# Point mutations in a minibinder directed at a Sphingobacteriaceae response regulator

The target was a response regulator from Sphingobacteriaceae, possibly a single domain of the protein.

Target sequence: MAKRILILDDDKDILYFCSIISEELGLEVETSNTTEDIVSQVQAKSPDIILLDNWMPGPGGLKSIALLKGDVRFKHIPIIFFSANNDFDKIAQNSQADVYLKKPFDVTELEQVILKQLNL

Starting minibinder sequence: MSEEEIRREIVQALRQARRELPSGGSLKVEFHRDEERNILYIRLYDADDPDRILEYLPLPLEN

Co-folded model of the target and the binder:
Amino acid sequence: MAKRILILDDDKDILYFCSIISEELGLEVETSNTTEDIVSQVQAKSPDIILLDNWMPGPGGLKSIALLKGDVRFKHIPIIFFSANNDFDKIAQNSQADVYLKKPFDVTELEQVILKQLNL
Amino acid sequence: MSEEEIRREIVQALRQARRELPSGGSLKVEFHRDEERNILYIRLYDADDPDRILEYLPLPLEN
């Protein structure tokens, strides 16, 4: 059974490019351009891994991570967190994400992180 | 370009950039849009040598 990634980013180029990368790794892909109702989105889409942008409409990246990690149903889903800036210490201190990646992102690193988090 | 053609071009560019990348190297991507002409430009480059552009891909998008 193919693993599923949920990609949340309001940048349509990132969504499309990351979708292609994920499909080439053999994943099923769901996308969203908002963090509104993030717990409901995750429940409906049943992802095995989440790729989440820092800055988005709705509660935003950091609050979304906290909501998902605080929910017993979803706290074990790996979350890869994208950051566009170098304020890395503040993001790391306030995030429960499993992996952090900077933009412009490293395609090789993204692929390796996805495979590692999914044990593939 | 259709979505299928754009996807194929991106996949081909990724494969070519990986062949040009030194062993153990890392591939980065940057995007640029020309909104007037509706063209998406993708630049694939070596993370350790940013002046070395491995692939440069202009993708005319459908309206």

All structures and effects on binding reported here were computed, and none was measured in an experiment.

## Candidate 1: V29→A

Mutating binder V29→A left the ranking essentially unchanged from that of the starting design, which served as the initial reference. In the binder's first strand, valine had rested against target F17, F105 and V107. Alanine kept only the side-chain contact with F17, but its backbone formed a hydrogen bond with that of F105. Nearby, binder F31 lost touch with target D13. The new bond may have offset the lost packing, and the mutation was not carried forward.

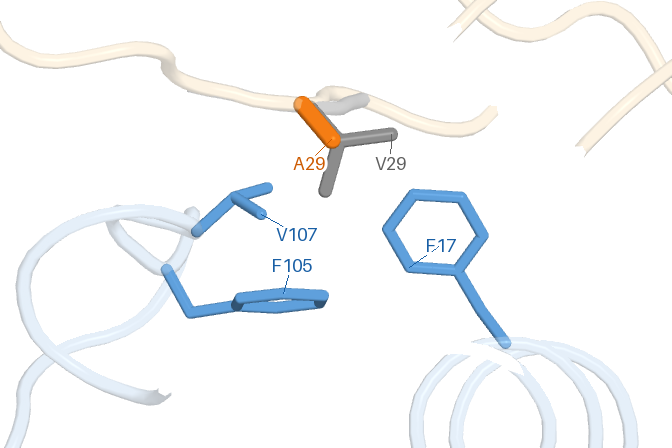
Binder V29→A, with the old side chain in gray, the new one in orange, and target F17, F105 and V107 in blue. Throughout, dashed lines are the polar contacts of just the one model drawn; a bond that most other predictions lack is treated as absent in the text.

## Candidate 2: F31→Y

The candidate carrying F31→Y ranked lower than the reference. Phenylalanine, further along the same strand, had lain against target D13, I14 and F17. Tyrosine preserved these contacts and also reached target D11, with which it formed a hydrogen bond. Around target F17, binder I42 came into contact while binder L14 fell away. The added hydroxyl may have crowded the site, or cost more to strip of water than its hydrogen bond repaid. The mutation was discarded.

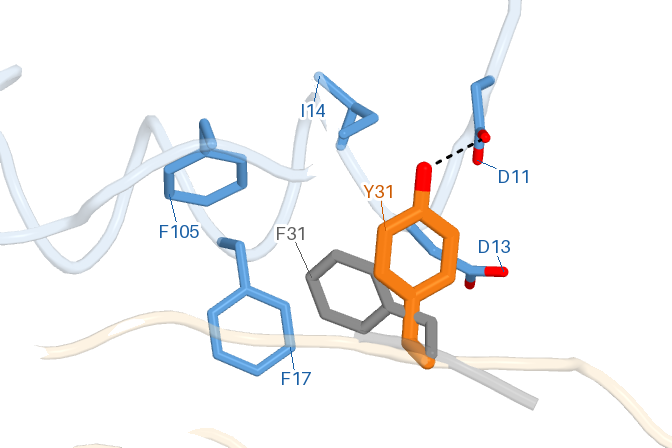
Binder F31→Y beside target D11, D13, I14, F17 and F105.

## Candidate 3: I6→V and K28→M

Together, I6→V and K28→M were predicted to be helpful. In the binder's first helix, valine met target Y16 just as isoleucine had. The visible change was in the first strand, where lysine had touched only target D106 and methionine extended across P104, F105 and D106. A flexible, nonpolar side chain plausibly suited the proline and phenylalanine of this target loop better than a charged one did. Neither mutation was tested alone, however, so the gain could not be assigned to either. Both were kept, and this candidate became the reference.

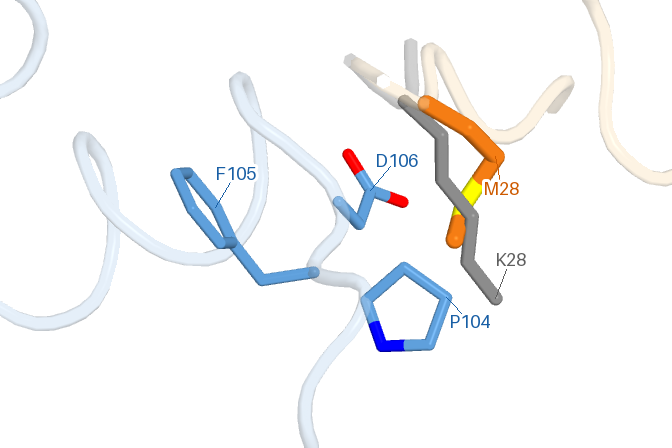
Binder K28→M against target P104, F105 and D106.

## Candidate 4: E62→Q

E62→Q made no appreciable difference to the ranking. The residue lay in the loop at the binder's C-terminus, where neither glutamate nor glutamine made a lasting contact with the target. Removing a charge outside the interface appeared to matter little, and the reference was retained.

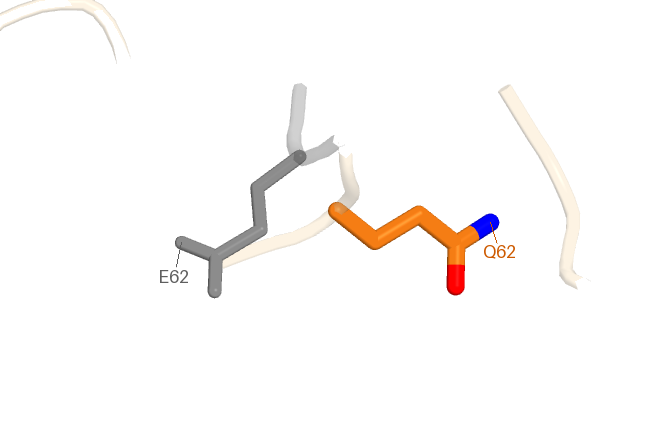
Binder E62→Q, with no target residue near enough to be shown.

## Candidate 5: R7→S

The mutation R7→S was predicted to be harmful. From the first helix, arginine had leaned on target I20 and formed salt bridges with target E23 and E24. Serine still touched I20, but it was short and uncharged, and the salt bridges disappeared. Their loss was the likely cause of the decline, suggesting that this acidic patch favored a long, positively charged partner. Arginine stayed in place.

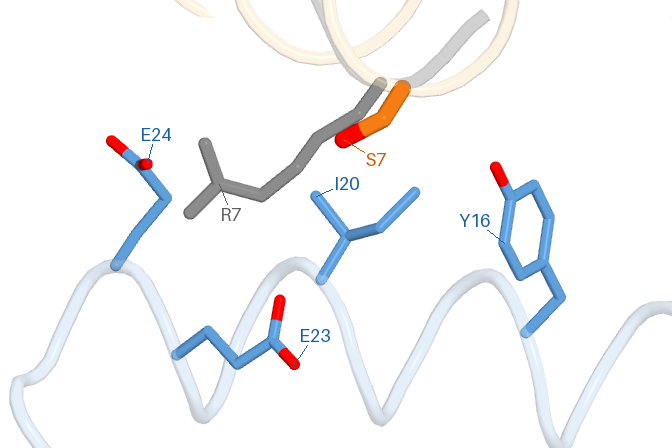
Binder R7→S near target Y16, I20, E23 and E24.

## Candidate 6: R33→H

With R33→H, the design ranked about level with the reference. The arginine, in the first strand, had formed a salt bridge with target D13. Histidine lay against the same aspartate and made a hydrogen bond to it. One polar interaction seemed able to stand in for the other, so a full positive charge was apparently not required here. The mutation offered no advantage and was not adopted.

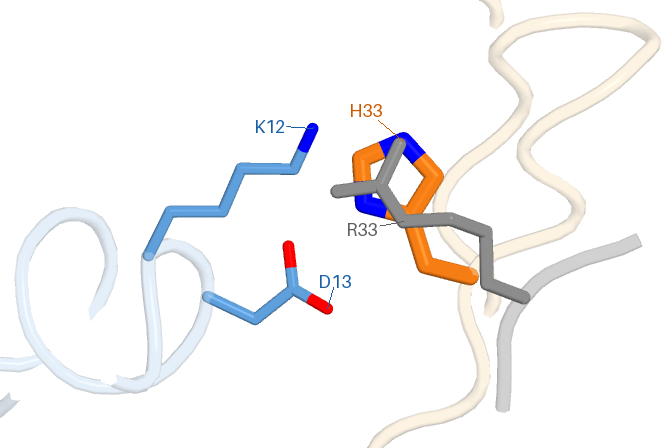
Binder R33→H next to target K12 and D13.

## Candidate 7: L14→F

L14→F ranked far lower than the reference. Leucine had projected from the first helix onto target F17, a residue also contacted by binder I10, V29 and F31. Phenylalanine lost this contact and met target V107 instead, while binder E30 picked up a contact with target P104. The larger, rigid ring probably could not fit the space that leucine had filled in this hydrophobic cluster. Hydrophobicity alone was evidently insufficient, and the candidate was dropped.

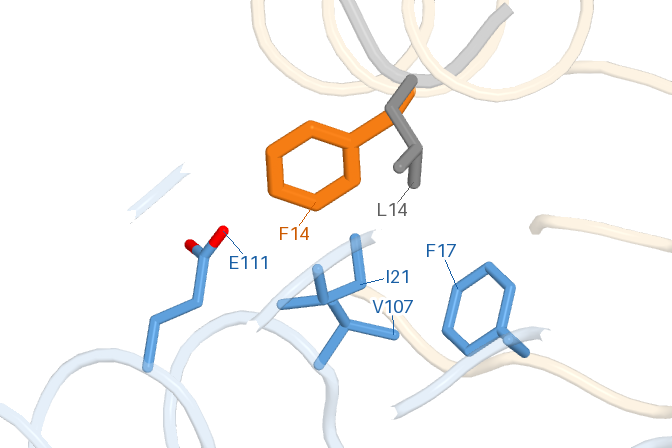
Binder L14→F among target F17, I21, V107 and E111.

## Candidate 8: I10→L and R33→M

The pairing of I10→L with R33→M was predicted to be strongly harmful. Leucine, in the first helix, touched target F17 and I20 as isoleucine had. Methionine merely grazed target D13 and could not reproduce the salt bridge of arginine, and binder F31 also lost contact with D13. Binder R7 and L27 gained hydrogen bonds involving the backbone, to target Y16 and T108 respectively, but these did not rescue the design.

Leaving D13 without its polar partner may have been costly, as may the different branching of leucine beside F17. The two effects could not be separated, and neither mutation was kept.

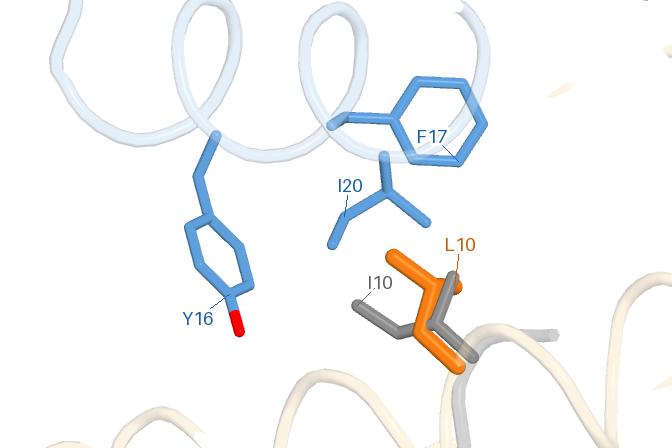
Binder I10→L facing target Y16, F17 and I20.

## Candidate 9: L27→A

Shortening the side chain by L27→A was predicted to be harmless. In the first strand, leucine had both rested on target V107 and shared a backbone hydrogen bond with it. Alanine gave up the packing but preserved the bond, which suggested that this position contributed chiefly through its main chain. With nothing gained, the reference kept its leucine.

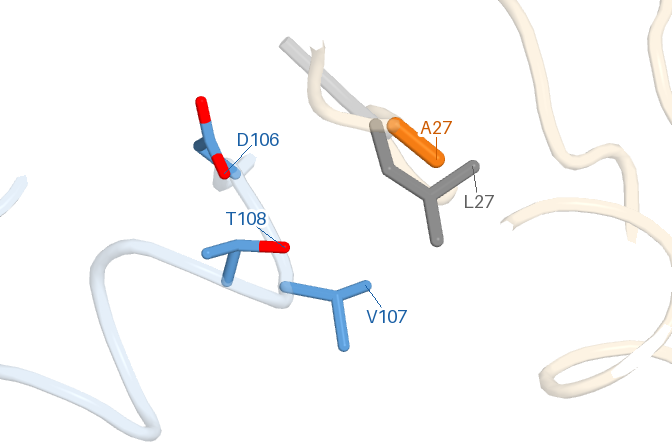
Binder L27→A alongside target D106, V107 and T108.

## Candidate 10: S26→K and R33→Y

Introducing S26→K and R33→Y together lowered the ranking. Serine, in the loop before the first strand, had made a hydrogen bond to target D106. Lysine lay against that aspartate but formed no salt bridge, despite their opposite charges. Tyrosine at position 33 lost the salt bridge with target D13 and only brushed target K12. Elsewhere, binder F31 reached target F105 and binder M28 left target P104.

Each mutation had thus removed a polar interaction with an aspartate, and either or both could have accounted for the decline. The pair was set aside.

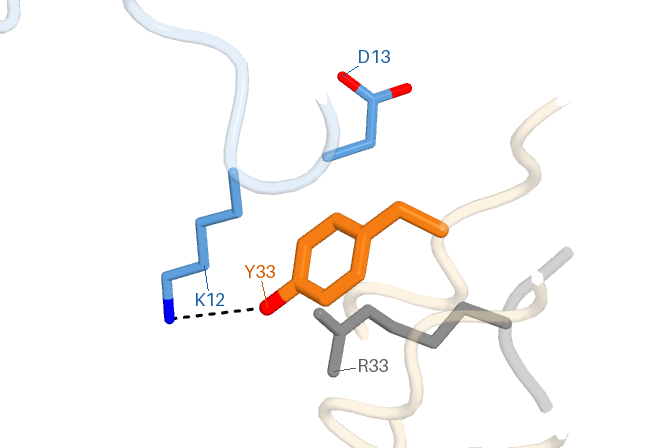
Binder R33→Y near target K12 and D13.

## Candidate 11: F31→V

The candidate with F31→V ranked higher than the reference. Although much smaller than phenylalanine, valine maintained the contacts with target D13, I14 and F17. In addition, binder R33 settled against D13, and I42 in the binder's second strand reached F17. The I42 contact had also appeared with the unfavorable tyrosine, so it was unlikely to be the whole explanation.

The results with tyrosine and valine together suggested a site with limited room. A compact, β-branched residue, which is also well suited to a strand, may have let the surfaces fit more closely. This candidate became the reference.

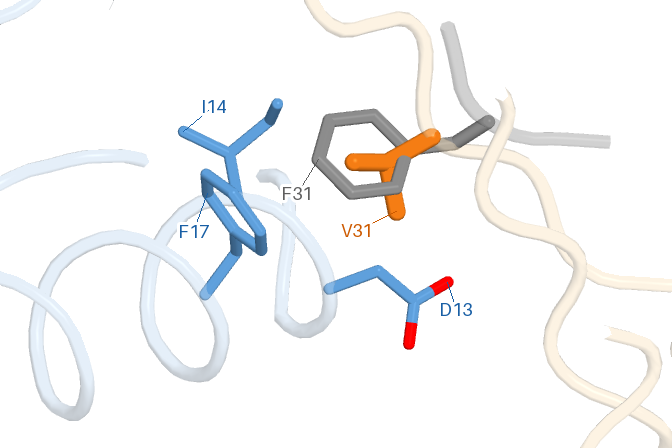
Binder F31→V against target D13, I14 and F17.

## Candidate 12: V29→A

Applied to a reference that now carried V6, M28 and V31, the mutation V29→A was predicted to be helpful. As before, alanine stayed against target F17 and gave up valine's packing with target F105 and V107. This time the backbone hydrogen bond with F105 was present both before and after the mutation. Binder L27 gained a backbone hydrogen bond to target T108, and binder L14 lost a contact with target I21.

The same mutation had been neutral in the starting design, so its value appeared to depend on the surrounding sequence. Perhaps alanine let the strand sit closer to the target once the bulky F31 had gone, although the contacts did not establish this. The mutation was carried into the new reference.

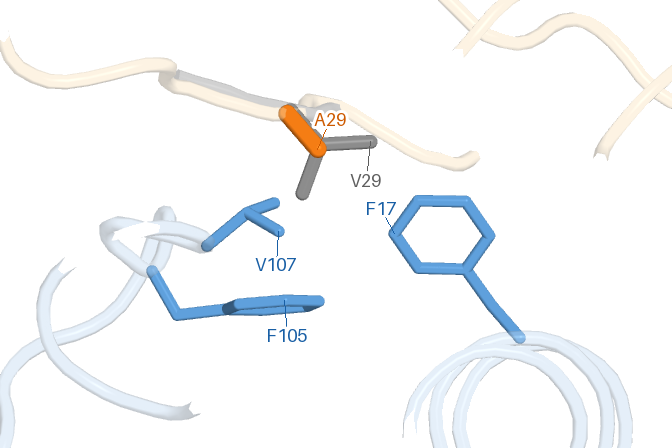
Binder V29→A with target F17, F105 and V107.

## Candidate 13: E3→P

E3→P neither raised nor lowered the ranking to any notable degree. At the start of the first helix, glutamate had made a backbone hydrogen bond to target Y16, and proline did likewise. Proline is often tolerated in the first turn of a helix, and the interaction did not seem to need the glutamate side chain. The reference remained as it was.

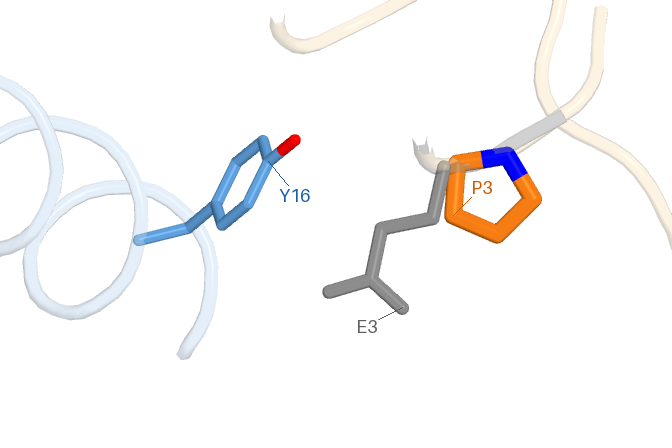
Binder E3→P beside target Y16.

## Candidate 14: Q16→E and E62→Q

The double mutation Q16→E and E62→Q was predicted to be harmless. Binder position 16, in the first helix, and position 62, in the terminal loop, had no persistent contact with the target before or after the exchange. The pair also left the net charge unaltered, consistent with the neutral result. Neither mutation was retained.

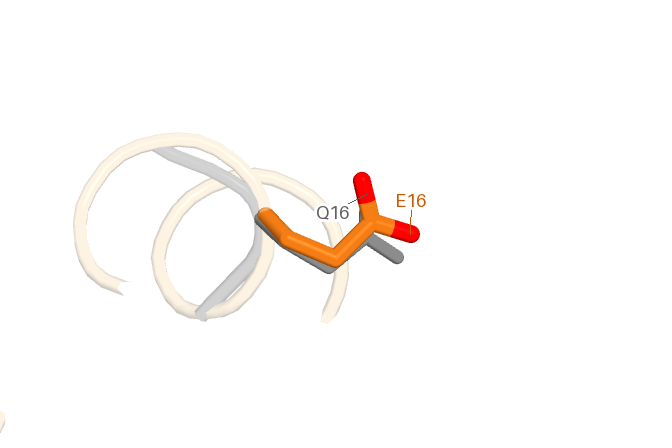
Binder Q16→E, with no target residue close enough to appear.

## Candidate 15: E35→Y

The ranking held steady after E35→Y. Glutamate, in the loop following the first strand, had not engaged the target, and tyrosine made only a glancing contact with target D13. An aromatic ring at this polar margin presumably buried too little surface to matter, and it was not adopted.

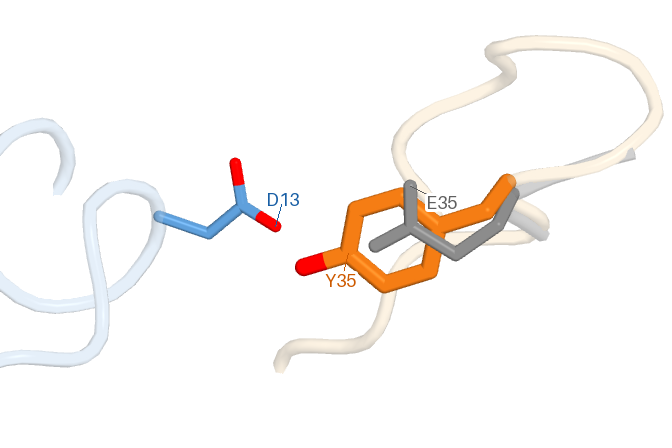
Binder E35→Y near target D13.

## Candidate 16: E62→Q

Tested alone on the current reference, E62→Q again ranked about the same. Neither residue at this position held any stable contact with the target, as in the earlier background, and the reference was unchanged.

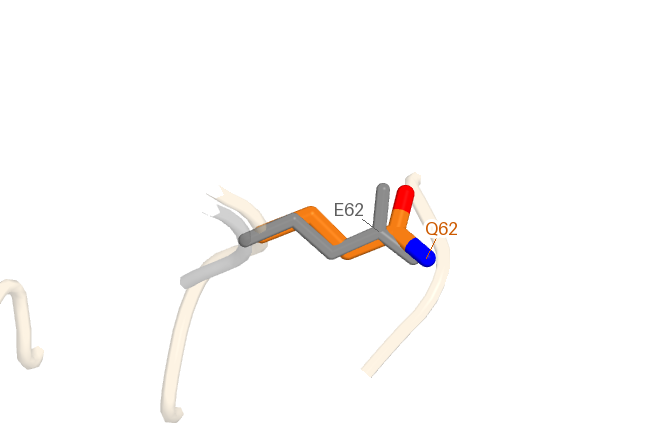
Binder E62→Q, shown without target residues because none lay close enough.

## The design carrying I6→V, K28→M, V29→A and F31→V

Candidate 12 was the best design overall. It ranked far higher than the starting design, and its interface was predicted with confidence.

Final minibinder sequence: MSEEEVRREIVQALRQARRELPSGGSLMAEVHRDEERNILYIRLYDADDPDRILEYLPLPLEN

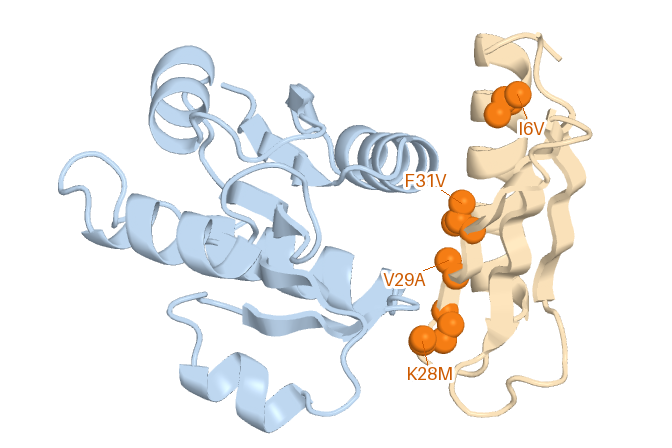
The final complex, with the target in pale blue, the binder in pale orange, and side chains that differ from the start as orange spheres.

## What the predictions favored

The predictions favored a close-fitting aliphatic cluster around target F17, supplied by binder I10, L14, A29, V31 and I42. Leucine was much preferred to phenylalanine at position 14, and valine to the aromatic residues at 31, while alanine helped at 29 only in the later background. Along target P104 to T108, the binder's first strand was held by backbone hydrogen bonds from positions 27 and 29, with little need for a large side chain at 27. M28 covered this stretch and V6 met target Y16, but their benefit was shown only as a pair.

Around this core, the target's acidic residues were best met by basic or hydrogen-bonding partners. Binder R7 paired with E23 and E24, and either arginine or histidine at position 33 served D13. Binder R15 and R18 formed salt bridges with E24 and E111 but were never varied, and S26, which bonded to D106, was changed only in combination.

The computed rankings argued against enlarging the side chains at positions 14 and 31 and against replacing R7 with a short, neutral residue. Less conclusively, they also disfavored the paired mutations at positions 10 and 33 or 26 and 33, both of which left target D13 without its polar partner. The mutations tried at binder positions 3, 16, 35 and 62 offered no predicted gain.